Interviewer: The target is nucleoside diphosphate kinase: MSMEKTLVLVKPDAIQRGLIGEIVSRFEKKGLKLVGMKMMTLDEAILREHYAHLADKPFFGSLSKFMMKNPVIAMCWEGLECVNAVRLLCGITKARSAEAGSIRGDLAMSVSCNVVHASDSVENAGKEVKRFFKDGEIFDYKKTEFEHVYAEDEM

The starting design is a 65-residue minibinder: SYRRRVRSLERQLASLRAFIRDAEARGDDGDHMWLPLAGRREFFRALQRQLREARRAVANGLDDQ

Co-folded model of the target and the binder:
């Protein structure tokens, strides 16, 4: 069995709207395992990796400071094929076109103010989890309900 | 110095304006993890405020103190 980890960010607009608990609840009700969660500001190392294509622009230093002012909630979720499952739960980027039942479809209307970010592939999920979480911030614990979430041959 | 800050902010705003214009021309209003189009406009306005403040400092002679 190949358990995956993926990164989810609760964006500043969702924090302002008081949606943290609702978003977390949806991932829990899906049967995903929470293995890391923290409120954090973005740091320069994270921003240099993401915005490498802008690193030479005159505004990069100011952009970094601007992005570091607003905290996010970083989360790491674990589950079988969870990278794709989490993306389906989030819905498409243009929230007013996202399916009802998805986080964006239920809670957002904007392509910009769309409440969450989720890793787009297994490869990027691995990179993003390491980018946001140090070793001591990811936890391995037994989730006893997995026998009620997965079939025996999926464990 | 505030005069140096004015020149730096002018360069930053010119570069950022071109970046936003190019992104809009490509139809790039998507979510790029952390900086959607609305965030780009908010950042642009933050730099404009800083430029106005730096220009006021120059006009008030604060580089001469």
């Amino acid at each position: 069995m190949s358990m995956e980890k993926t990164l989810v960010l609760v964006k500043p607009d969702a924090i302002q709207r008081g949606l943290i608990g609702e978003i977390v609840s949806r991932f829990e009700k899906k049967g995903l395992k929470l293995v890391g969660m923290k409120m954090m500001t973005l740091d320069e190392a994270i921003l240099r990796e993401h915005y490498a294509h802008l690193a030479d622009k005159p505004f990069f230093g100011s952009l970094s400071k601007f992005m570091m002012k607003n905290p996010v909630i970083a989360m790491c979720w674990e589950g079988l094929e969870c990278v794709n499952a989490v993306r389906l739960l989030c819905g498409i980027t243009k929230a007013r076109s996202a399916e009802a039942g998805s986080i964006r479809g239920d809670l957002a209307m904007s392509v910009s103010c769309n409440v969450v970010h989720a890793s787009d592939s297994v490869e990027n999920a691995g990179k993003e989890v390491k980018r946001f979480f140090k070793d001591g911030e990811i936890f391995d614990y037994k989730k006893t309900e997995f026998e009620h979430v997965y079939a025996e041959d999926e464990m | 110095s505030y005069r140096r800050r004015v020149r730096s902010l002018e360069r930053q705003l010119a570069s950022l304006r071109a970046f936003i214009r190019d992104a809009e021309a490509r139809g790039d209003d998507g979510d790029h993890m952390w900086l959607p189009l609305a965030g780009r406009r908010e950042f642009f306005r933050a730099l404009q405020r800083q430029l106005r403040e730096a220009r006021r400092a120059v006009a008030n002679g604060l580089d001469d103190q």

Where do they meet?

Designer: The binder's first helix lies against target Pro58 and Phe59, and its second against Phe59, Ser62, Leu63 and Phe66. The connecting loop reaches target Leu9, His50 and Met67 and forms a salt bridge with Arg104. These structures and all effects on binding are a prediction model's presumably sensible guesses, not measurements.

Interviewer: What happens with Asp31→Asn in the binder's loop and Phe43→Trp in its second helix?

Designer: Computed binding goes down sharply. In the parent, meaning the best design so far, Asp31 pairs with target Arg104, and Phe43 rests on target Phe59, Ser62, Leu63 and Phe66. The variant cannot be placed reliably, so the lost charge and the larger ring both remain suspects.

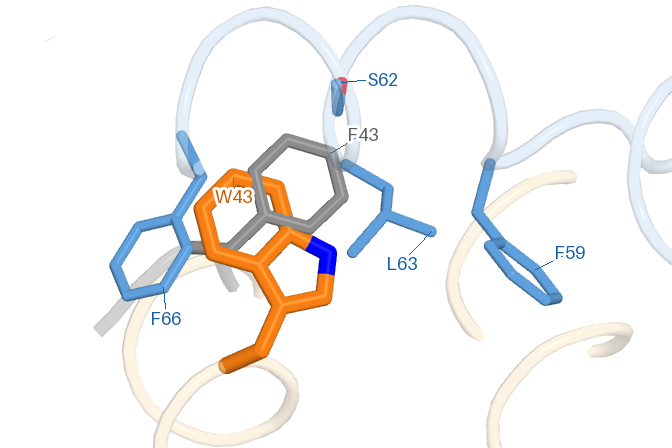
Phe43→Trp beside target Phe59, Ser62, Leu63 and Phe66, with the old side chain gray, the new one orange and target residues blue. Here and below, any dashes link polar atoms that lie close in one sampled model; a bond that most other predictions lack is treated as absent in the text.

Interviewer: And Trp34→Ile, in the loop?

Designer: The predicted effect is neutral, and the parent stays. Isoleucine keeps tryptophan's contacts with target Leu9, Leu42 and Met67 but loses His50 and Phe132. A smaller hydrophobic side chain apparently suffices.

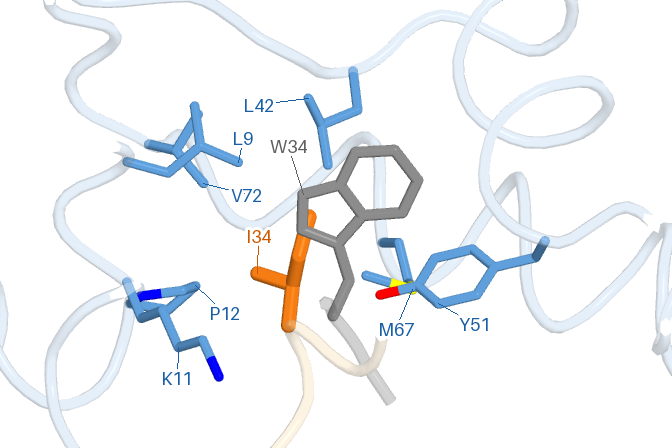
Trp34→Ile among target Leu9, Leu42, Tyr51 and Met67.

Interviewer: What about Met33→Gln in the loop, with Phe43→Ile?

Designer: That pair is expected to hurt. Methionine lies against target His50, while glutamine finds no lasting partner. Ile43 retains target Ser62, Leu63 and Phe66 but misses Phe59. Either loss may matter, and a new contact between binder Asp29 and target Thr93 evidently doesn't compensate.

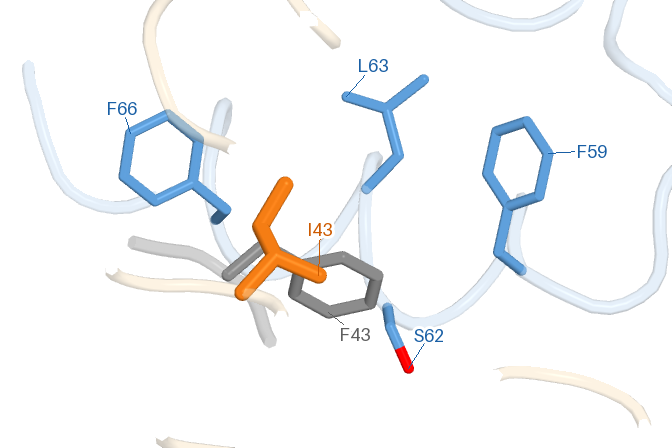
Phe43→Ile with target Phe59, Ser62, Leu63 and Phe66.

Interviewer: Take Leu16→Val in the binder's first helix and Leu47→Phe in its second.

Designer: The calculation strongly disfavors them. The parent's Leu16 touches target Phe59, and its Leu47 only grazes target Ser62. Valine is shorter and less suited to a helix, and phenylalanine needs more room, but without a trustworthy model of this complex, those are only possible causes.

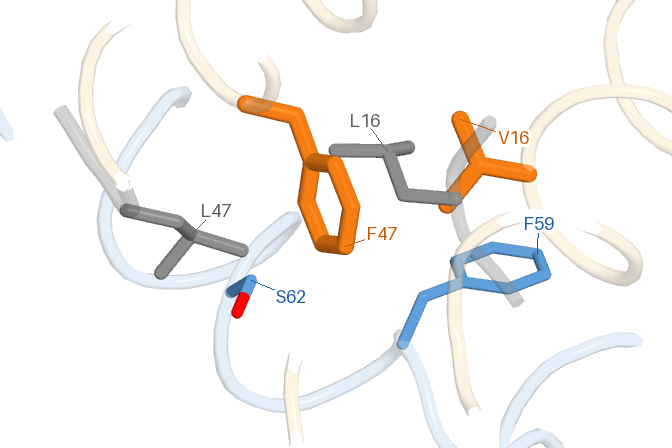
Leu16→Val and Leu47→Phe near target Phe59 and Ser62.

Interviewer: How does the loop substitution Leu35→Val fare with Phe43→Ala?

Designer: It is predicted to diminish binding greatly, and no dependable arrangement emerges. In the parent, Leu35 meets target Met67, and Phe43 covers the neighboring patch around target Leu63. Trimming both plausibly removes too much hydrophobic surface, though their shares can't be separated.

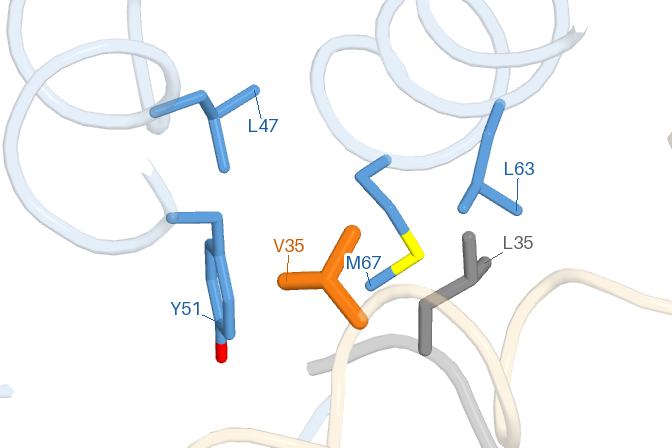
Leu35→Val near target Tyr51, Leu63 and Met67.

Interviewer: What of Ala38→Ser and Arg40→Phe, both in the second helix?

Designer: Computed binding goes up, and this variant becomes the parent. Arg40 has no stable partner, whereas Phe40 settles against target Tyr51, Leu54 and Leu63, a largely nonpolar surface that suits an uncharged ring. Ser38 hydrogen-bonds to the backbone of target Ser112, which alanine merely brushes, and binder Leu35 gains target Phe66. The new packing is an attractive explanation, but neither substitution appears alone.

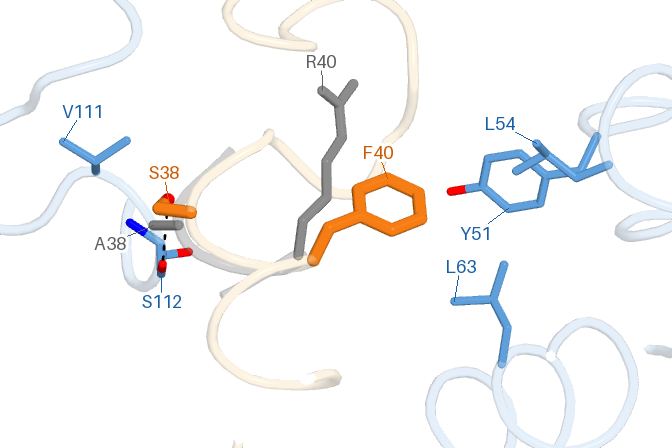
Ala38→Ser and Arg40→Phe with target Tyr51, Leu54, Leu63 and Ser112, the old binder overlaid on the new pose.

Interviewer: On that parent, what do Asp31→Tyr and Pro36→Leu do in the loop?

Designer: Their predicted effect is strongly negative. Asp31 now forms salt bridges with target Arg87 and Arg104 and a hydrogen bond with Thr93; tyrosine instead meets target His50 and Glu128. Pro36 skims target Lys11, Val111 and Ser112, while leucine leans on Tyr51. The binder shifts, and its Trp34 loses target Leu42, Ile46 and His50. Losing the charge, proline's stiffness or both may unseat the loop.

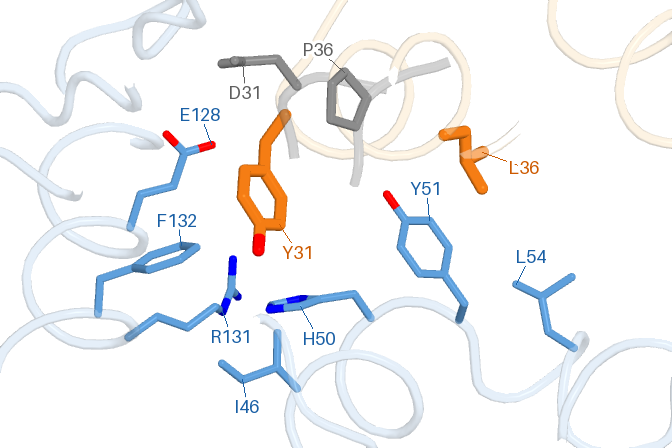
Asp31→Tyr and Pro36→Leu with target His50, Tyr51 and Glu128, the old binder overlaid on the new pose.

Interviewer: And Phe43→Tyr by itself?

Designer: It is expected to hurt badly. Tyrosine keeps target Ser62 and Leu63 and hydrogen-bonds to the Leu63 backbone, but loses the rings of Phe59 and Phe66. Accommodating the added hydroxyl probably pulls the side chain out of its aromatic packing.

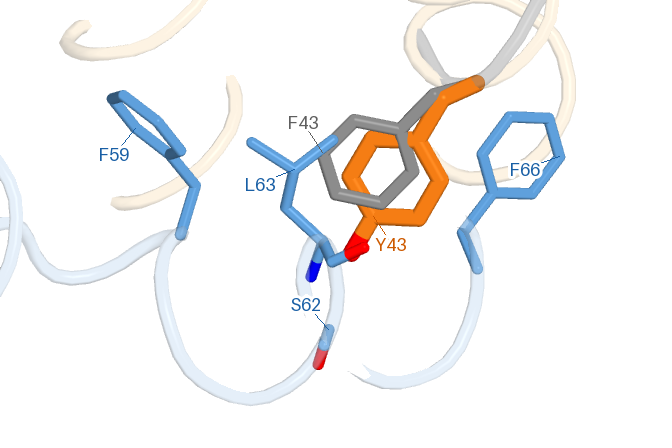
Phe43→Tyr with target Phe59, Ser62, Leu63 and Phe66, the old binder overlaid on the new pose.

Interviewer: What comes of His32→Asn in the loop, plus Ser38→Leu?

Designer: Computed binding goes down. Asn32 hydrogen-bonds to target Asp120, which histidine hardly reaches. Leu38 still touches target Ser112, but its side chain cannot make serine's hydrogen bond. Leucine may be too bulky there, although the loss of histidine could also be responsible.

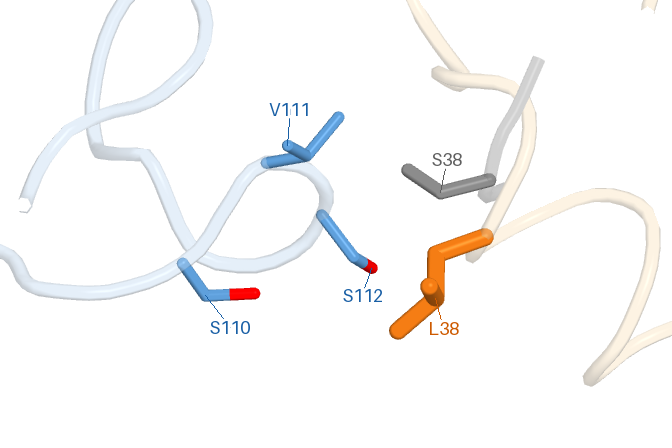
Ser38→Leu beside target Ser110, Val111 and Ser112.

Interviewer: How about Arg11→Val, in the first helix?

Designer: The calculation is indifferent, so arginine stays. Valine turns a glancing contact with target Pro58 into closer packing, which seems worth little at this edge of the site.

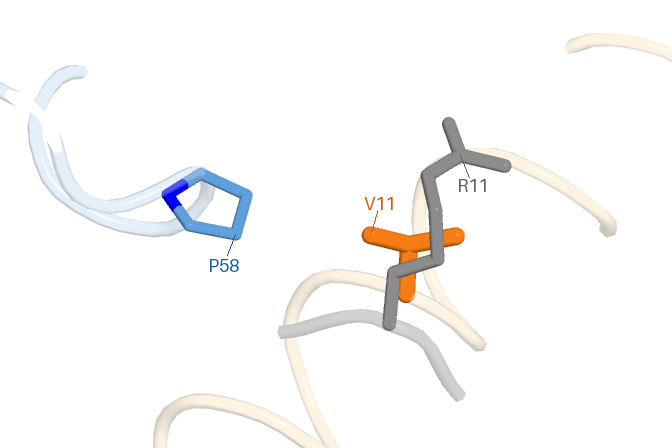
Arg11→Val next to target Pro58.

Interviewer: And Asp31→Pro combined with Phe43→Tyr?

Designer: That is heavily disfavored by the calculation, which finds no convincing placement. Proline cannot replace aspartate's salt bridges to target Arg87 and Arg104. However, Tyr43 alone already carries a large predicted penalty, so proline's own cost is unknown.

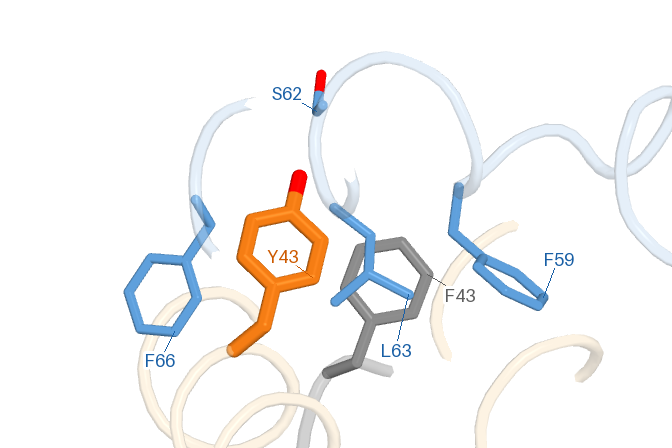
Phe43→Tyr near target Phe59, Ser62, Leu63 and Phe66.

Interviewer: What does Ser15→Arg do in the first helix?

Designer: It is predicted to diminish binding. Both side chains touch target Pro58 and Phe59, but arginine brings a positive charge close to target Lys57. With those contacts preserved, repulsion is the likely cause.

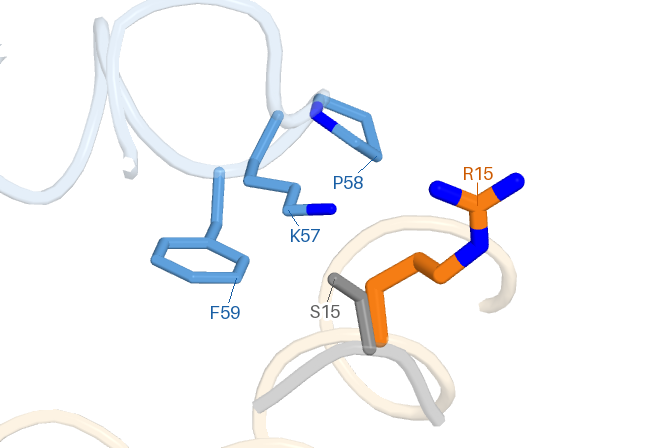
Ser15→Arg with target Lys57, Pro58 and Phe59.

Interviewer: Consider Phe43→Gln with Leu47→Thr in the binder's second helix.

Designer: Computed binding holds about level, and the parent stays. Gln43 keeps only target Phe66, and Thr47 loses leucine's faint touch on target Ser62. Meanwhile, binder Arg11 gains target Pro58, and binder Asp29 hydrogen-bonds to target Thr93. Those gains might compensate, but the contacts don't fully explain this tolerance. Phenylalanine at 43 is evidently not indispensable.

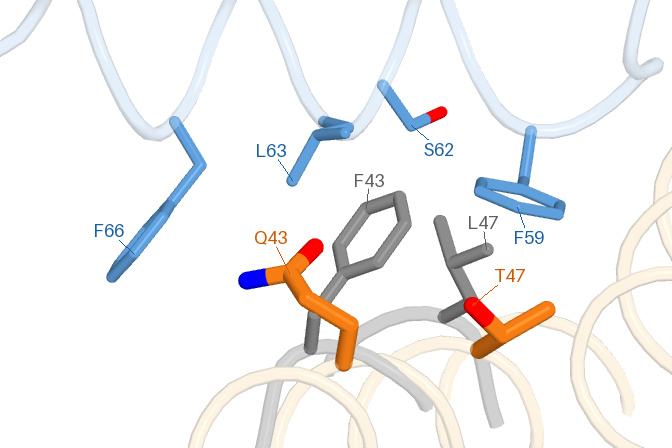
Phe43→Gln and Leu47→Thr with target Phe59, Ser62, Leu63 and Phe66.

Interviewer: Back in the loop, what about Leu35→Trp?

Designer: It is expected to make little difference and isn't kept. Tryptophan retains target Met67 and exchanges Phe66 for Pro12 and Leu42, while binder Pro36 gains target Val111. That looks like an even trade of hydrophobic contacts.

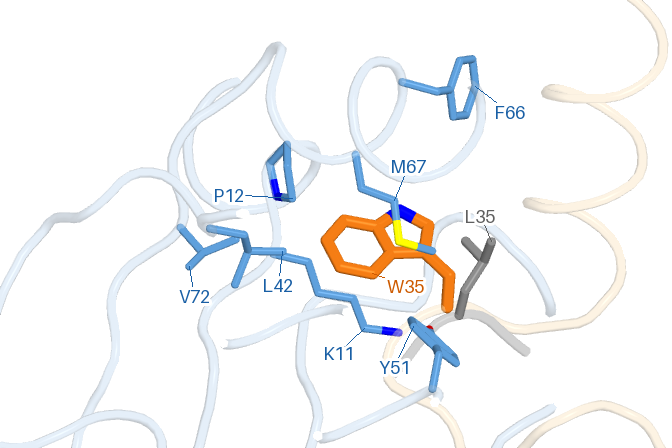
Leu35→Trp among target Pro12, Leu42, Phe66 and Met67.

Interviewer: And Phe19→Tyr in the first helix, with Ser38→Ala?

Designer: The pair is predicted to boost binding and becomes the parent. Tyr19 lies on target Leu54 and Phe59, just as phenylalanine does. The restored Ala38 gives up the hydrogen bond but nestles against target Val111 and Ser112, and binder Asp29 and Asp31 gain contacts with target Thr93. The contacts don't reveal which substitution is responsible, but serine's hydrogen bond appears dispensable.

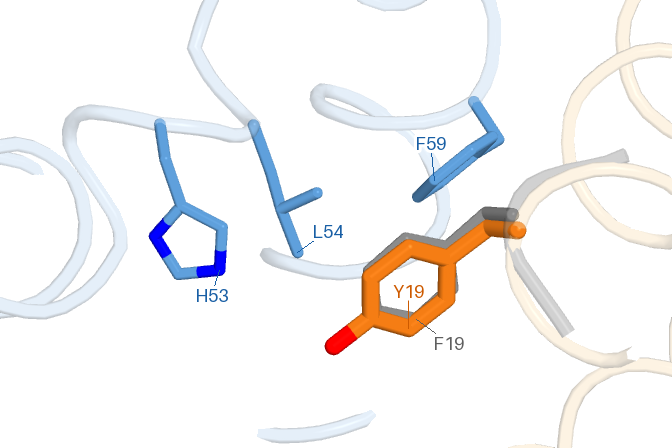
Phe19→Tyr beside target His53, Leu54 and Phe59.

Interviewer: What does Trp34→Ile do on this parent?

Designer: Here the predicted effect is positive, and it is carried forward. Isoleucine keeps target Leu9, His50, Met67 and His117, while shedding others, including Leu42 and Phe132, and the hydrogen bond to His117. Its backbone still bonds to target Lys11 and now also to Tyr51. Perhaps the smaller residue lets the loop seat better. Since the same substitution is neutral in the starting design, its value seems to depend on the surrounding sequence.

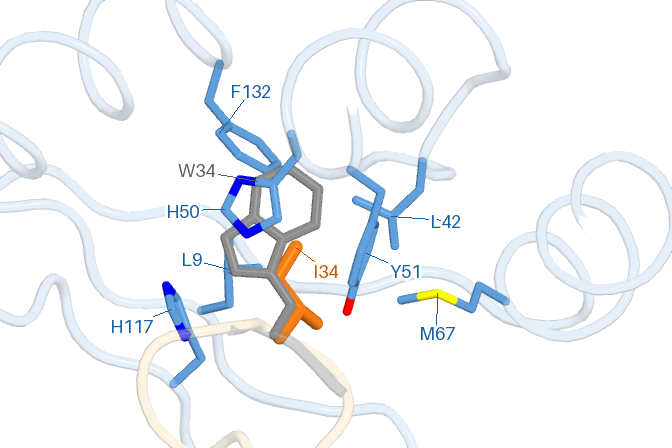
Trp34→Ile among target Leu9, His50, Tyr51, Met67 and His117.

Interviewer: How do Met33→Gly and Leu35→Tyr fare, on either side of it?

Designer: Computed binding goes down steeply. Gly33 keeps the backbone hydrogen bond to target His117 but loses methionine's packing on His50 and Tyr51. Tyr35 has the same partners as leucine. Despite some added packing elsewhere, binder Asp31 loses target Arg87, binder His32 loses target Asp120, and binder Asp29 loses its bond to target Thr93. Glycine may loosen the loop, though tyrosine could contribute.

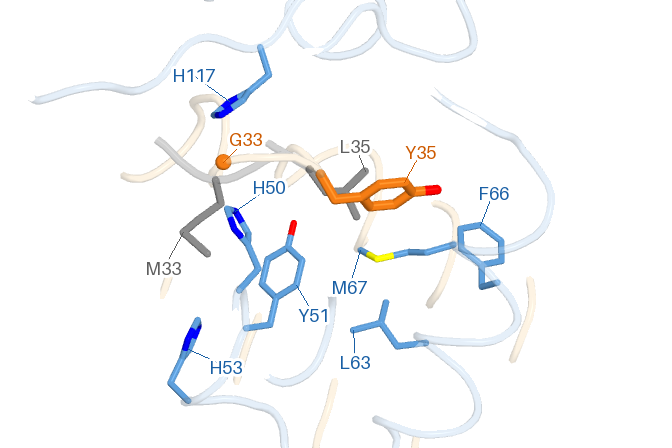
Met33→Gly and Leu35→Tyr with target His50, Tyr51, Phe66, Met67 and His117.

Interviewer: And Met33→Ile alone?

Designer: The calculation strongly disfavors it. Isoleucine touches target Tyr51 and bonds to it through the backbone, but the His50 packing and His117 hydrogen bond disappear. Binder Asp31 regains a bond to target Thr93, apparently to little avail. Methionine's long, flexible chain probably fits where one branched near the backbone cannot.

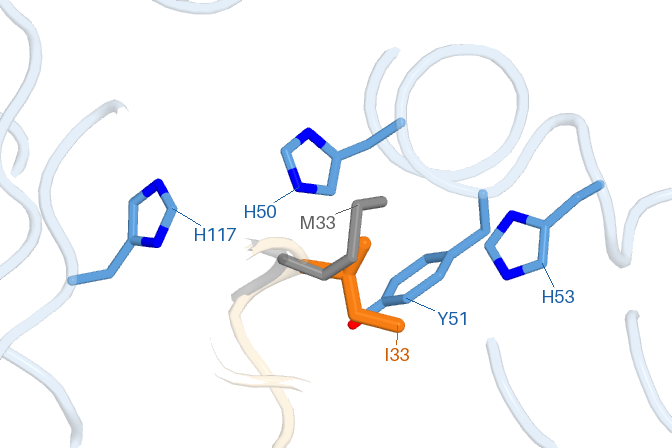
Met33→Ile with target His50, Tyr51, His53 and His117.

Interviewer: What about Pro36→Asn?

Designer: Predicted binding is essentially unchanged, so proline stays. Asparagine hydrogen-bonds to the backbone of target Val111, which proline only skims, and binder Ile34 gains target Leu42 and a backbone bond to His50. Added flexibility or the cost of shedding water may offset those gains.

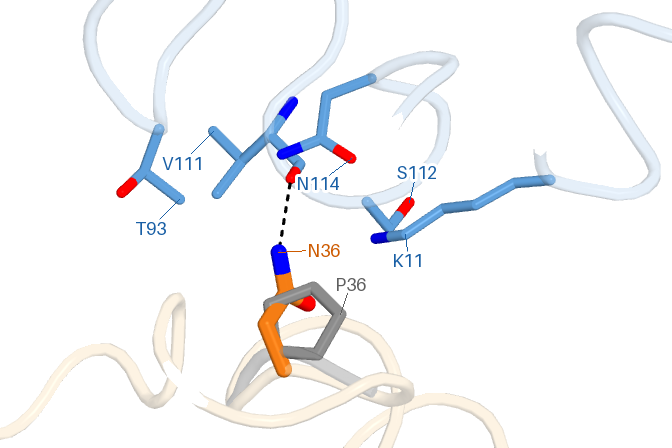
Pro36→Asn near target Lys11, Thr93, Val111, Ser112 and Asn114.

Interviewer: Which design comes out best overall?

Designer: The one carrying Phe19→Tyr, Trp34→Ile and Arg40→Phe. The calculation greatly favors it over the start and is confident about its interface. Its sequence is: SYRRRVRSLERQLASLRAYIRDAEARGDDGDHMILPLAGFREFFRALQRQLREARRAVANGLDDQ

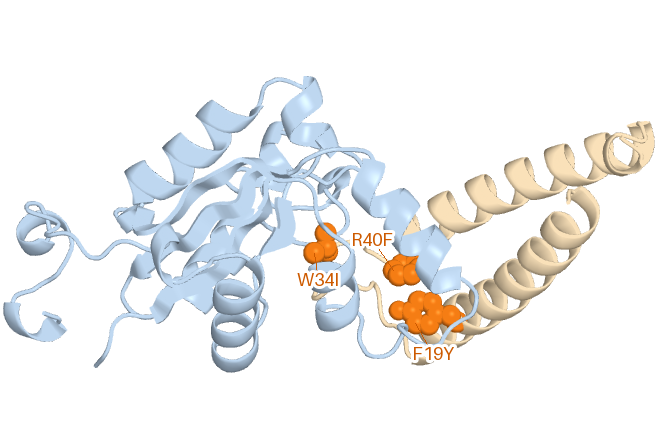
The whole final complex, with the target pale blue, the binder pale orange and side chains that differ from the start as orange spheres.

Interviewer: So what does this target want from a binder?

Designer: The predictions favor helices that cover its nonpolar surface: binder Leu16 and Tyr19 on target Phe59, binder Phe40 on target Tyr51, Leu54 and Leu63, and binder Phe43 spanning target Phe59 and Phe66. Glutamine at 43 is tolerated alongside Thr47. A small residue suits binder position 38, beside target Val111 and Ser112.

In the binder's loop, they favor an acidic Asp31 facing target Arg87 and Arg104, a flexible Met33 against target His50 and Tyr51, and hydrophobic residues at 34 and 35 near target Met67, with isoleucine preferred at 34 once the other substitutions are present. The loop's backbone supplies hydrogen bonds to target Lys11, Tyr51 and His117.

They disfavor arginine at binder position 15, near target Lys57, as well as isoleucine at 33 and tyrosine at 43. Replacing Asp31 looks risky, although every such variant carries another substitution. An extra hydrogen bond is no guarantee of better computed binding, especially when it comes at the expense of existing packing.